User: The target is a bacterial orphan protein.

Target sequence: MKLSVSNHTSDLYAKYVNVLACGDKPISVGKLHEFTDDLAKSQLLLQDFNWDDWYLNSHLVDRPEYIADASLHECQLLLTAMTRLERFSPGVMDNMRRQGVLIAILERYNNFSMQLAC

Starting nanobody, numbered sequentially rather than by an antibody scheme: QVQLQESGGGLVQAGGSLRLSCAASGNISSGNSIGWYRQAPGKERELVAGILGDGGTIYADSVKGRFTISRDNAKNTVYLQMNSLKPEDTAVYYCAVFDILHIRNPDKALYWGQGTQVTVSS

Predicted complex (target, then binder):
């Protein structure tokens, strides 16, 4: 059992749950950079990303309620895709926040760490 | 407001090639994805190829290696080069613009073109 993984996941959820909540308040640029850095530190950004792998596994953006059962790899695919697109078109991450996708992923990832703590 | 116009369809013999064009009359956000869908009689629309905001491309397995999607941002136009055409490729081909990552869901398209018929004879 890796308590450090559990603690890090809980810190990520606590730190960002209010910033990523659905609603009209956009993510500030500073908070977005901080969030992206923390995703990288949590190993939630894939280094071997390709769009074919995303396409086959990543239908979840259309139905955020389905993310509650996503695998860790599916969460990584979604976050990596969004992060890549944000670099080319600012506003991608805030759009996914408004659709409830980001908070659903964060909640799912938090659930992984709670299960690992057992 | 964006209008999409497809062109380049027609009748072609199996093994032949066609190049479809999708010209947009308006601004498409650089974060949006653009896809080609097709619909054969009695079937649902299916994604054929897509191009994402970072230039990444995706293809349906049935067309991989035969079709190539590309984008000319200066002309606000997306192309679908279709080689080694088969009778199974016969369909109306639609160009569509999608919000960011929703390219797999035709109900989430922001704009659709009117479609262009591709008929592949055996």

Expert: All structures and binding changes discussed here are computed predictions, unconfirmed by measurement.

User: The first mutant changes the binder's glycine 31 to leucine, glycine 56 to alanine and leucine 101 to methionine. What happens?

Expert: Predicted affinity rises sharply, and this becomes the parent sequence. In CDR1, Leu31 trades a backbone hydrogen bond to target Ser89 for packing against target Gly91 and Val92. In CDR2, Ala56 rests on target Trp51, which glycine only grazed. In CDR3, Met101 keeps target Trp54 and Val61 but exchanges Trp51, Ala81 and Leu85 for Met82 and Met96.

Better nonpolar packing may outweigh binder Asp54 losing its contacts with target Trp51 and Arg84, though no substitution can be credited alone.

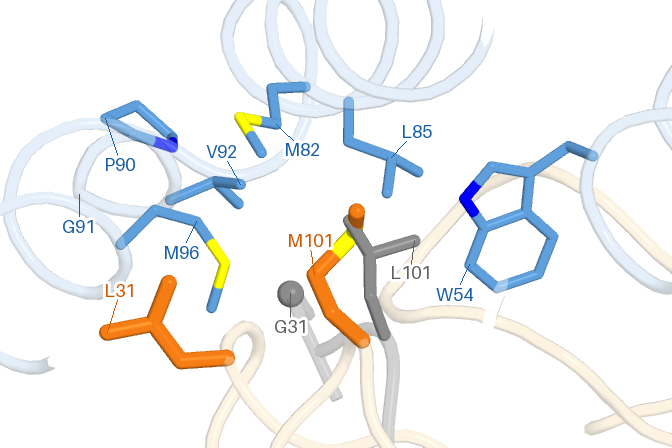
Leucine 101 to methionine and glycine 31 to leucine, with old side chains gray, new ones orange and target residues, including Trp54, Met82, Val92 and Met96, blue. Dashes in these pictures mark polar contacts in a single prediction; the text goes by what most predictions agree on, which may be fewer bonds.

User: What about the binder's glycine 55 to valine?

Expert: Predicted affinity holds about level, so the parent sequence stays. Valine gives this CDR2 position a contact with target Phe88 where glycine had no stable partner, while binder Arg104 stops packing against target His59. The added contact brings no evident net benefit.

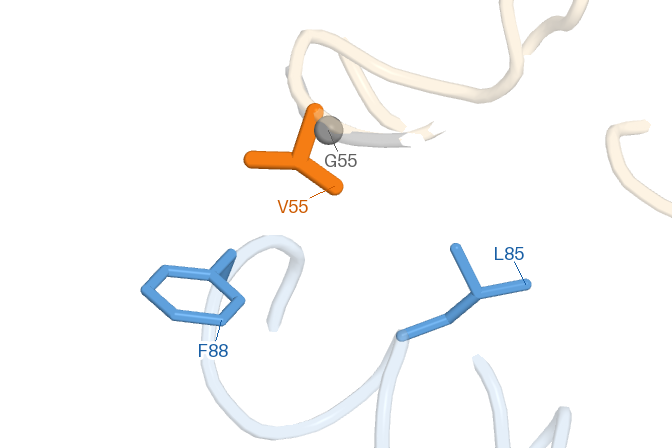
Glycine 55 to valine, with target Leu85 and Phe88.

User: And arginine 104 to threonine, in CDR3?

Expert: It is expected neither to help nor to hurt, and is not kept. Arginine lies against target Tyr55, Leu56 and His59, hydrogen bonding to His59 and the neighboring backbone. The shorter threonine instead touches and hydrogen bonds to target Ser58, so a long, charged side chain seems optional.

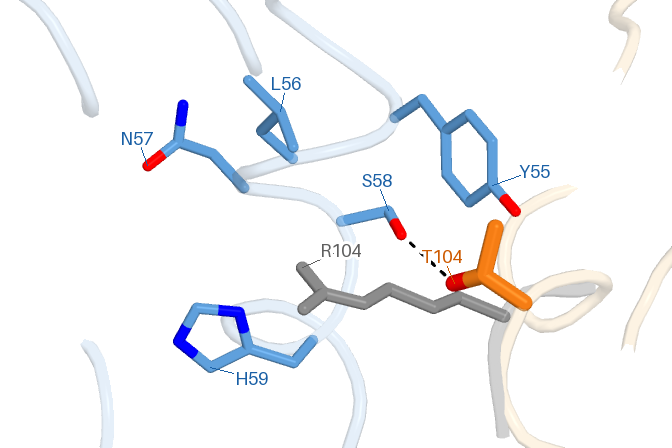
Arginine 104 to threonine, with target Tyr55 through His59.

User: Suppose the binder takes leucine 31 to glycine, alanine 56 to glycine and lysine 108 to alanine?

Expert: That mutant comes out far behind in the prediction and is dropped. The glycines give up packing on target Gly91, Val92 and Trp51, and Ala108 in CDR3 loses lysine's packing and hydrogen bond with target Asp62. Binder Asp54 recovers its original contacts, evidently without compensating. Any of these losses could contribute.

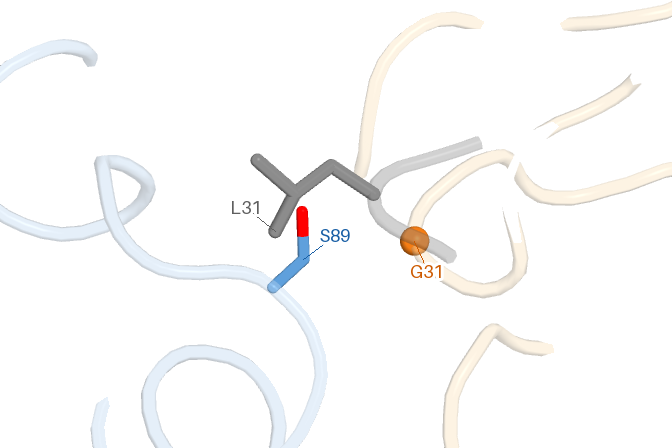
Leucine 31 to glycine near target Ser89, with the old binder laid onto the new pose.

User: How does the binder fare with leucine 31 to methionine, tyrosine 59 to arginine and aspartate 99 to serine?

Expert: Predicted affinity falls, so the parent sequence stands. Met31 keeps leucine's partners and adds target Asn95, while CDR2 position 59 only brushes target Asp52 either way. In CDR3, Ser99 loses aspartate's hydrogen bonds to target Asn95 and Gln99. That is a plausible cause, but it is not isolated here.

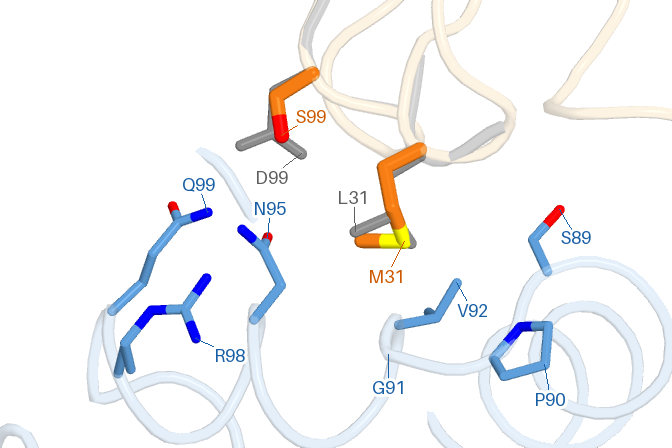
Leucine 31 to methionine and aspartate 99 to serine, with target residues including Val92, Asn95 and Gln99.

User: What of leucine 31 to phenylalanine, leucine 52 to arginine and aspartate 99 to asparagine in the binder?

Expert: Together they are expected to hurt greatly and are discarded. No reliable binding arrangement emerges, so the new contacts are unknown. The parent's Leu52 in CDR2 sits against target Trp51 and Trp54, where a charge might be hard to bury, but either other substitution could also matter.

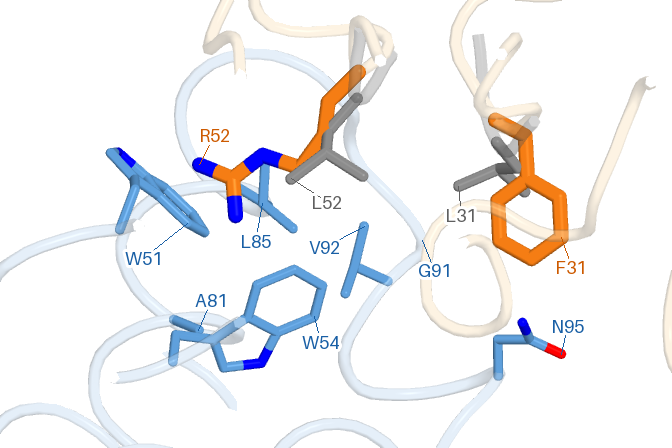
Leucine 31 to phenylalanine and leucine 52 to arginine, laid onto the parent's pose near target Trp51, Trp54 and Val92.

User: And the binder's leucine 31 to histidine, alanine 56 to glycine and aspartate 99 to glycine?

Expert: Predicted affinity falls steeply, and the parent sequence remains. This mutant cannot be placed on the target with confidence. It alters side chains that packed against target Gly91, Val92 and Trp51 and hydrogen bonded to Asn95 and Gln99, so the cause cannot be narrowed down.

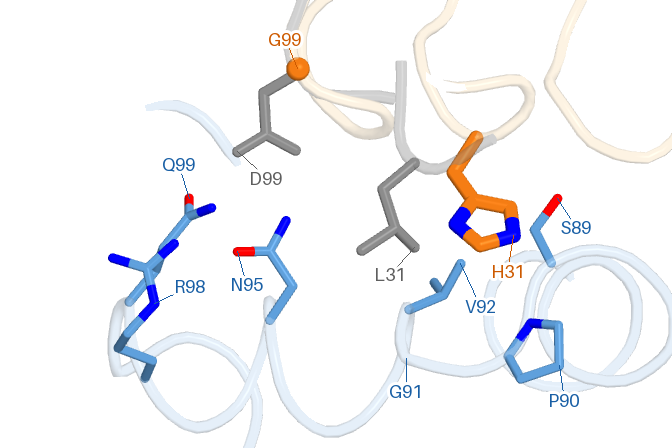
Leucine 31 to histidine and aspartate 99 to glycine, laid onto the parent's pose near target Val92, Asn95 and Gln99.

User: What does proline 106 to leucine do in CDR3?

Expert: It comes out ahead in the prediction and becomes the parent sequence. Neither residue makes a lasting contact with the target, so direct contacts do not explain the gain. Removing proline's rigid ring may let the loop settle differently. Binder Met101 now reaches target Leu85 and binder Ile103 reaches target Tyr55, although binder Arg104 loses some contact with target Tyr55 and His59.

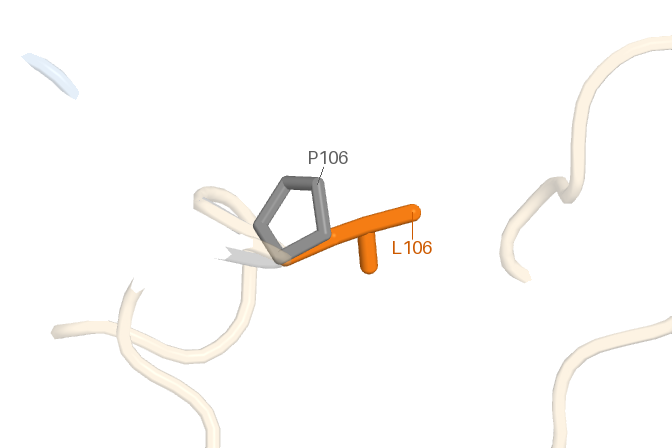
Proline 106 to leucine, with no target residue close enough to draw.

User: What about the binder's arginine 104 to proline?

Expert: Predicted affinity falls a long way, and the substitution is rejected. Arginine touches target Tyr55, Leu56 and His59, while the proline mutant has no dependable modelled complex. Since threonine was tolerated, losing arginine is probably not the explanation. Proline restricts the backbone and lacks an amide hydrogen, which may distort CDR3.

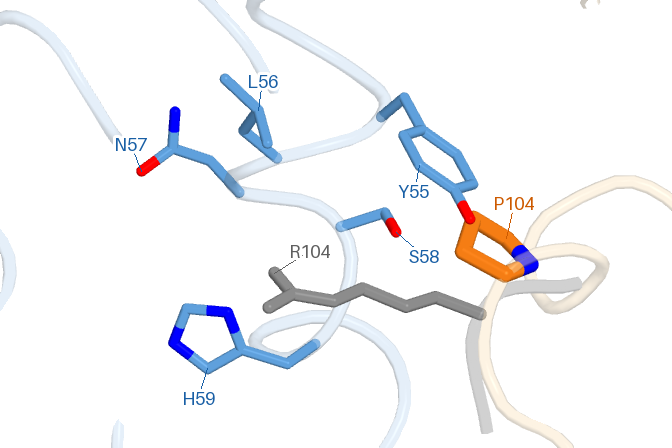
Arginine 104 to proline, with target Tyr55 through His59.

User: And histidine 102 to threonine, in the same loop?

Expert: This is expected to hurt considerably and is not carried forward. Histidine packs against target Val61 and Asp62 and hydrogen bonds to Asp62 and Gln99. Threonine merely skims Val61 and Asp62. Though polar, it is probably too short to bridge the partners that histidine's ring reaches.

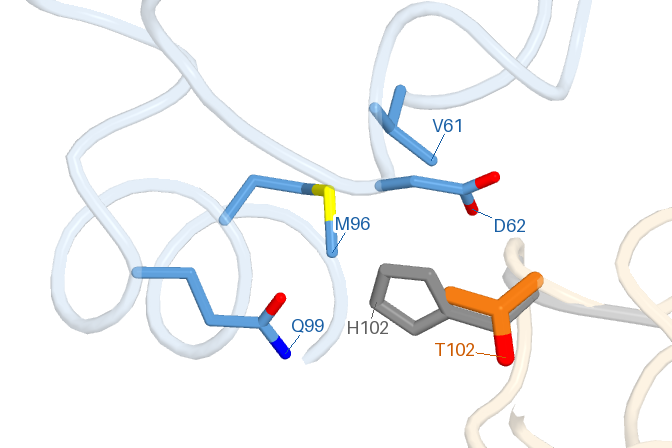
Histidine 102 to threonine, with target Val61, Asp62, Met96 and Gln99.

User: How about the binder's glycine 55 to valine, isoleucine 58 to threonine and leucine 110 to arginine?

Expert: The mutant comes out roughly even in the prediction, leaving the parent sequence in place. Val55 again meets target Phe88. In CDR2, Thr58 keeps target Tyr55 but exchanges packing on Trp51 for a hydrogen bond to Asp52. CDR3 position 110 has no stable partner either way. Binder Asp61 moves away from the like-charged target Asp52, but binder Asp99 loses its hydrogen bonds, so gains and losses may cancel.

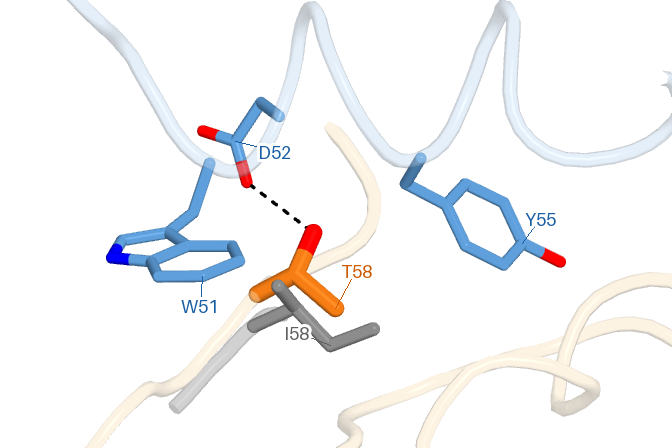
Isoleucine 58 to threonine, with target Trp51, Asp52 and Tyr55.

User: What happens with the binder's leucine 31 to asparagine alone?

Expert: It comes out well behind in the prediction and is set aside. Asparagine keeps contact with target Gly91 and hydrogen bonds to the backbone of Pro90 and Val92, but loses leucine's packing against Val92. Binder Met101 also leaves target Leu85. The similar sizes suggest that leucine's nonpolar character matters, and that the new hydrogen bonds may not repay stripping water from an amide.

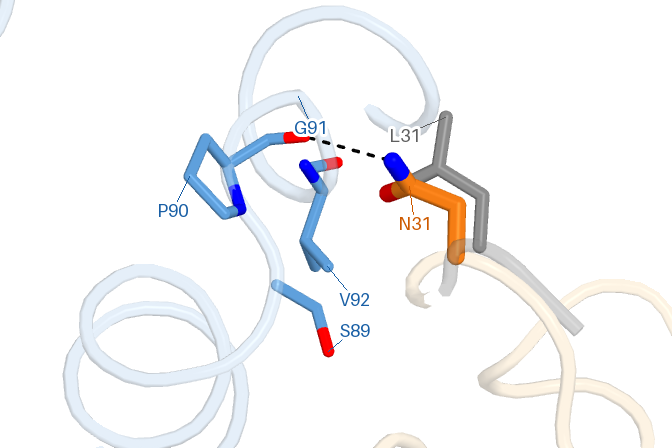
Leucine 31 to asparagine, with target Ser89 through Val92.

User: And aspartate 54 to proline, in CDR2?

Expert: Predicted affinity falls markedly, so aspartate stays. Its backbone hydrogen bond to target Ser89 gives way to proline packing against target Phe88, and binder Asp99 loses its hydrogen bonds too. Proline may disturb the loop's backbone enough to shift the wider interface.

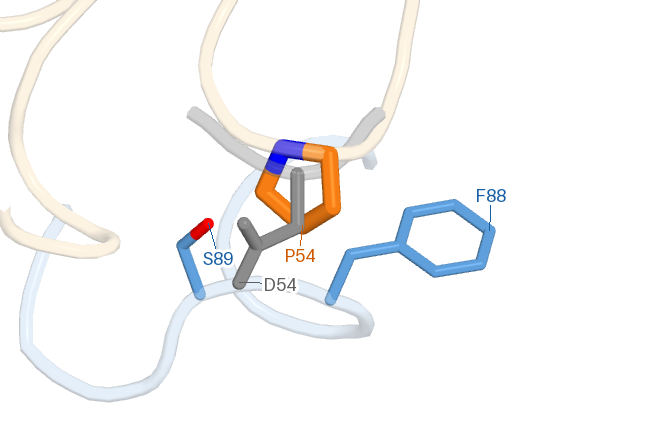
Aspartate 54 to proline, with target Phe88 and Ser89.

User: What if the binder takes leucine 52 to methionine, methionine 101 to valine and histidine 102 to leucine?

Expert: The combination is expected to hurt badly and is not adopted. Its placement is too uncertain to read contacts. Valine may fall short of methionine's partners, target Trp54, Met82, Leu85 and Met96, and leucine cannot supply histidine's side-chain hydrogen bonds. The effect of Met52, where leucine met target Trp51, Trp54 and Leu85, cannot be separated out.

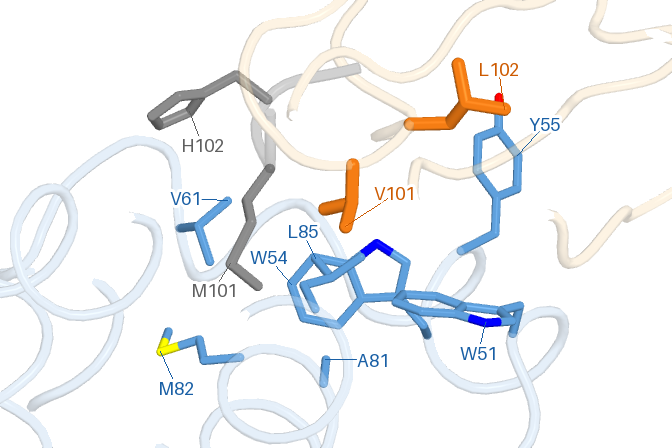
Methionine 101 to valine and histidine 102 to leucine, with target residues including Trp54, Val61, Met82 and Leu85.

User: What about the binder's aspartate 99 to alanine by itself?

Expert: Predicted affinity falls heavily, so aspartate is retained. No trustworthy arrangement is found, and alanine's methyl group cannot hydrogen bond to target Asn95 and Gln99 as aspartate does. Those bonds may not be the whole story, since the mutant containing Thr58 lost them and stayed level. Aspartate might also support the shape of CDR3.

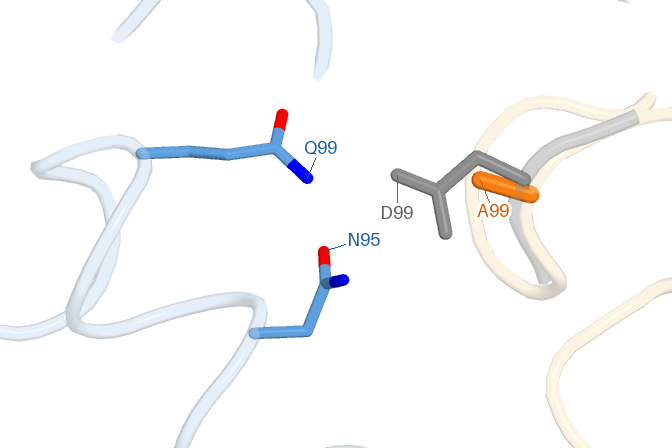
Aspartate 99 to alanine, with target Asn95 and Gln99.

User: And the binder's serine 30 to tyrosine, leucine 52 to isoleucine and tyrosine 59 to phenylalanine?

Expert: That mutant comes out far behind in the prediction and is not kept. In CDR1, Tyr30 preserves the backbone hydrogen bond to target Ser89 and adds contacts with Ser89 and Pro90. Ile52 keeps leucine's partners, and Phe59 loses only a faint touch on target Asp52. Binder Met101 shifts from target Leu85 to Val61, but the contacts do not clearly explain so large a drop.

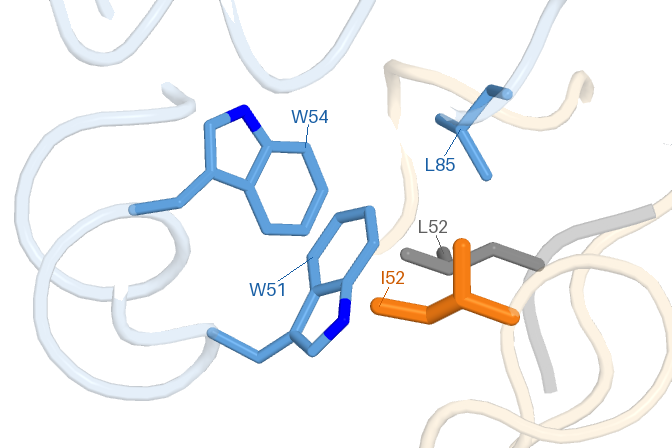
Leucine 52 to isoleucine, with target Trp51, Trp54 and Leu85.

User: Which design is best overall?

Expert: It carries glycine 31 to leucine, glycine 56 to alanine, leucine 101 to methionine and proline 106 to leucine. It comes out far ahead of the start in the prediction, with a confidently modelled interface.

Final sequence: QVQLQESGGGLVQAGGSLRLSCAASGNISSLNSIGWYRQAPGKERELVAGILGDGATIYADSVKGRFTISRDNAKNTVYLQMNSLKPEDTAVYYCAVFDIMHIRNLDKALYWGQGTQVTVSS

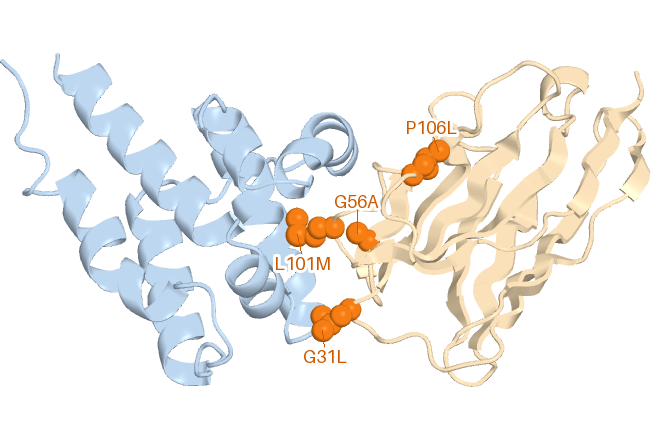
The whole final complex, with the target pale blue, the binder pale orange and side chains that differ from the start as orange spheres.

User: What does this target want from a binder?

Expert: The predictions favor nonpolar side chains over its largely helical hydrophobic patch. Binder Leu52, Ala56, Ile100, Met101 and Ile103 together cover target Trp51, Trp54, Tyr55, Met82, Leu85, Val92 and Met96, though their individual contributions remain untested. Single substitutions support leucine at binder position 31, against target Gly91 and Val92, and two polar residues: histidine at 102, bridging target Asp62 and Gln99, and aspartate at 99, facing target Asn95 and Gln99.

In the binder, the predictions favor leucine over proline at 106, and tolerate valine at 55 or threonine at 104. They argue against proline at 54 or 104, asparagine at 31, and shortening 99 to alanine or 102 to threonine.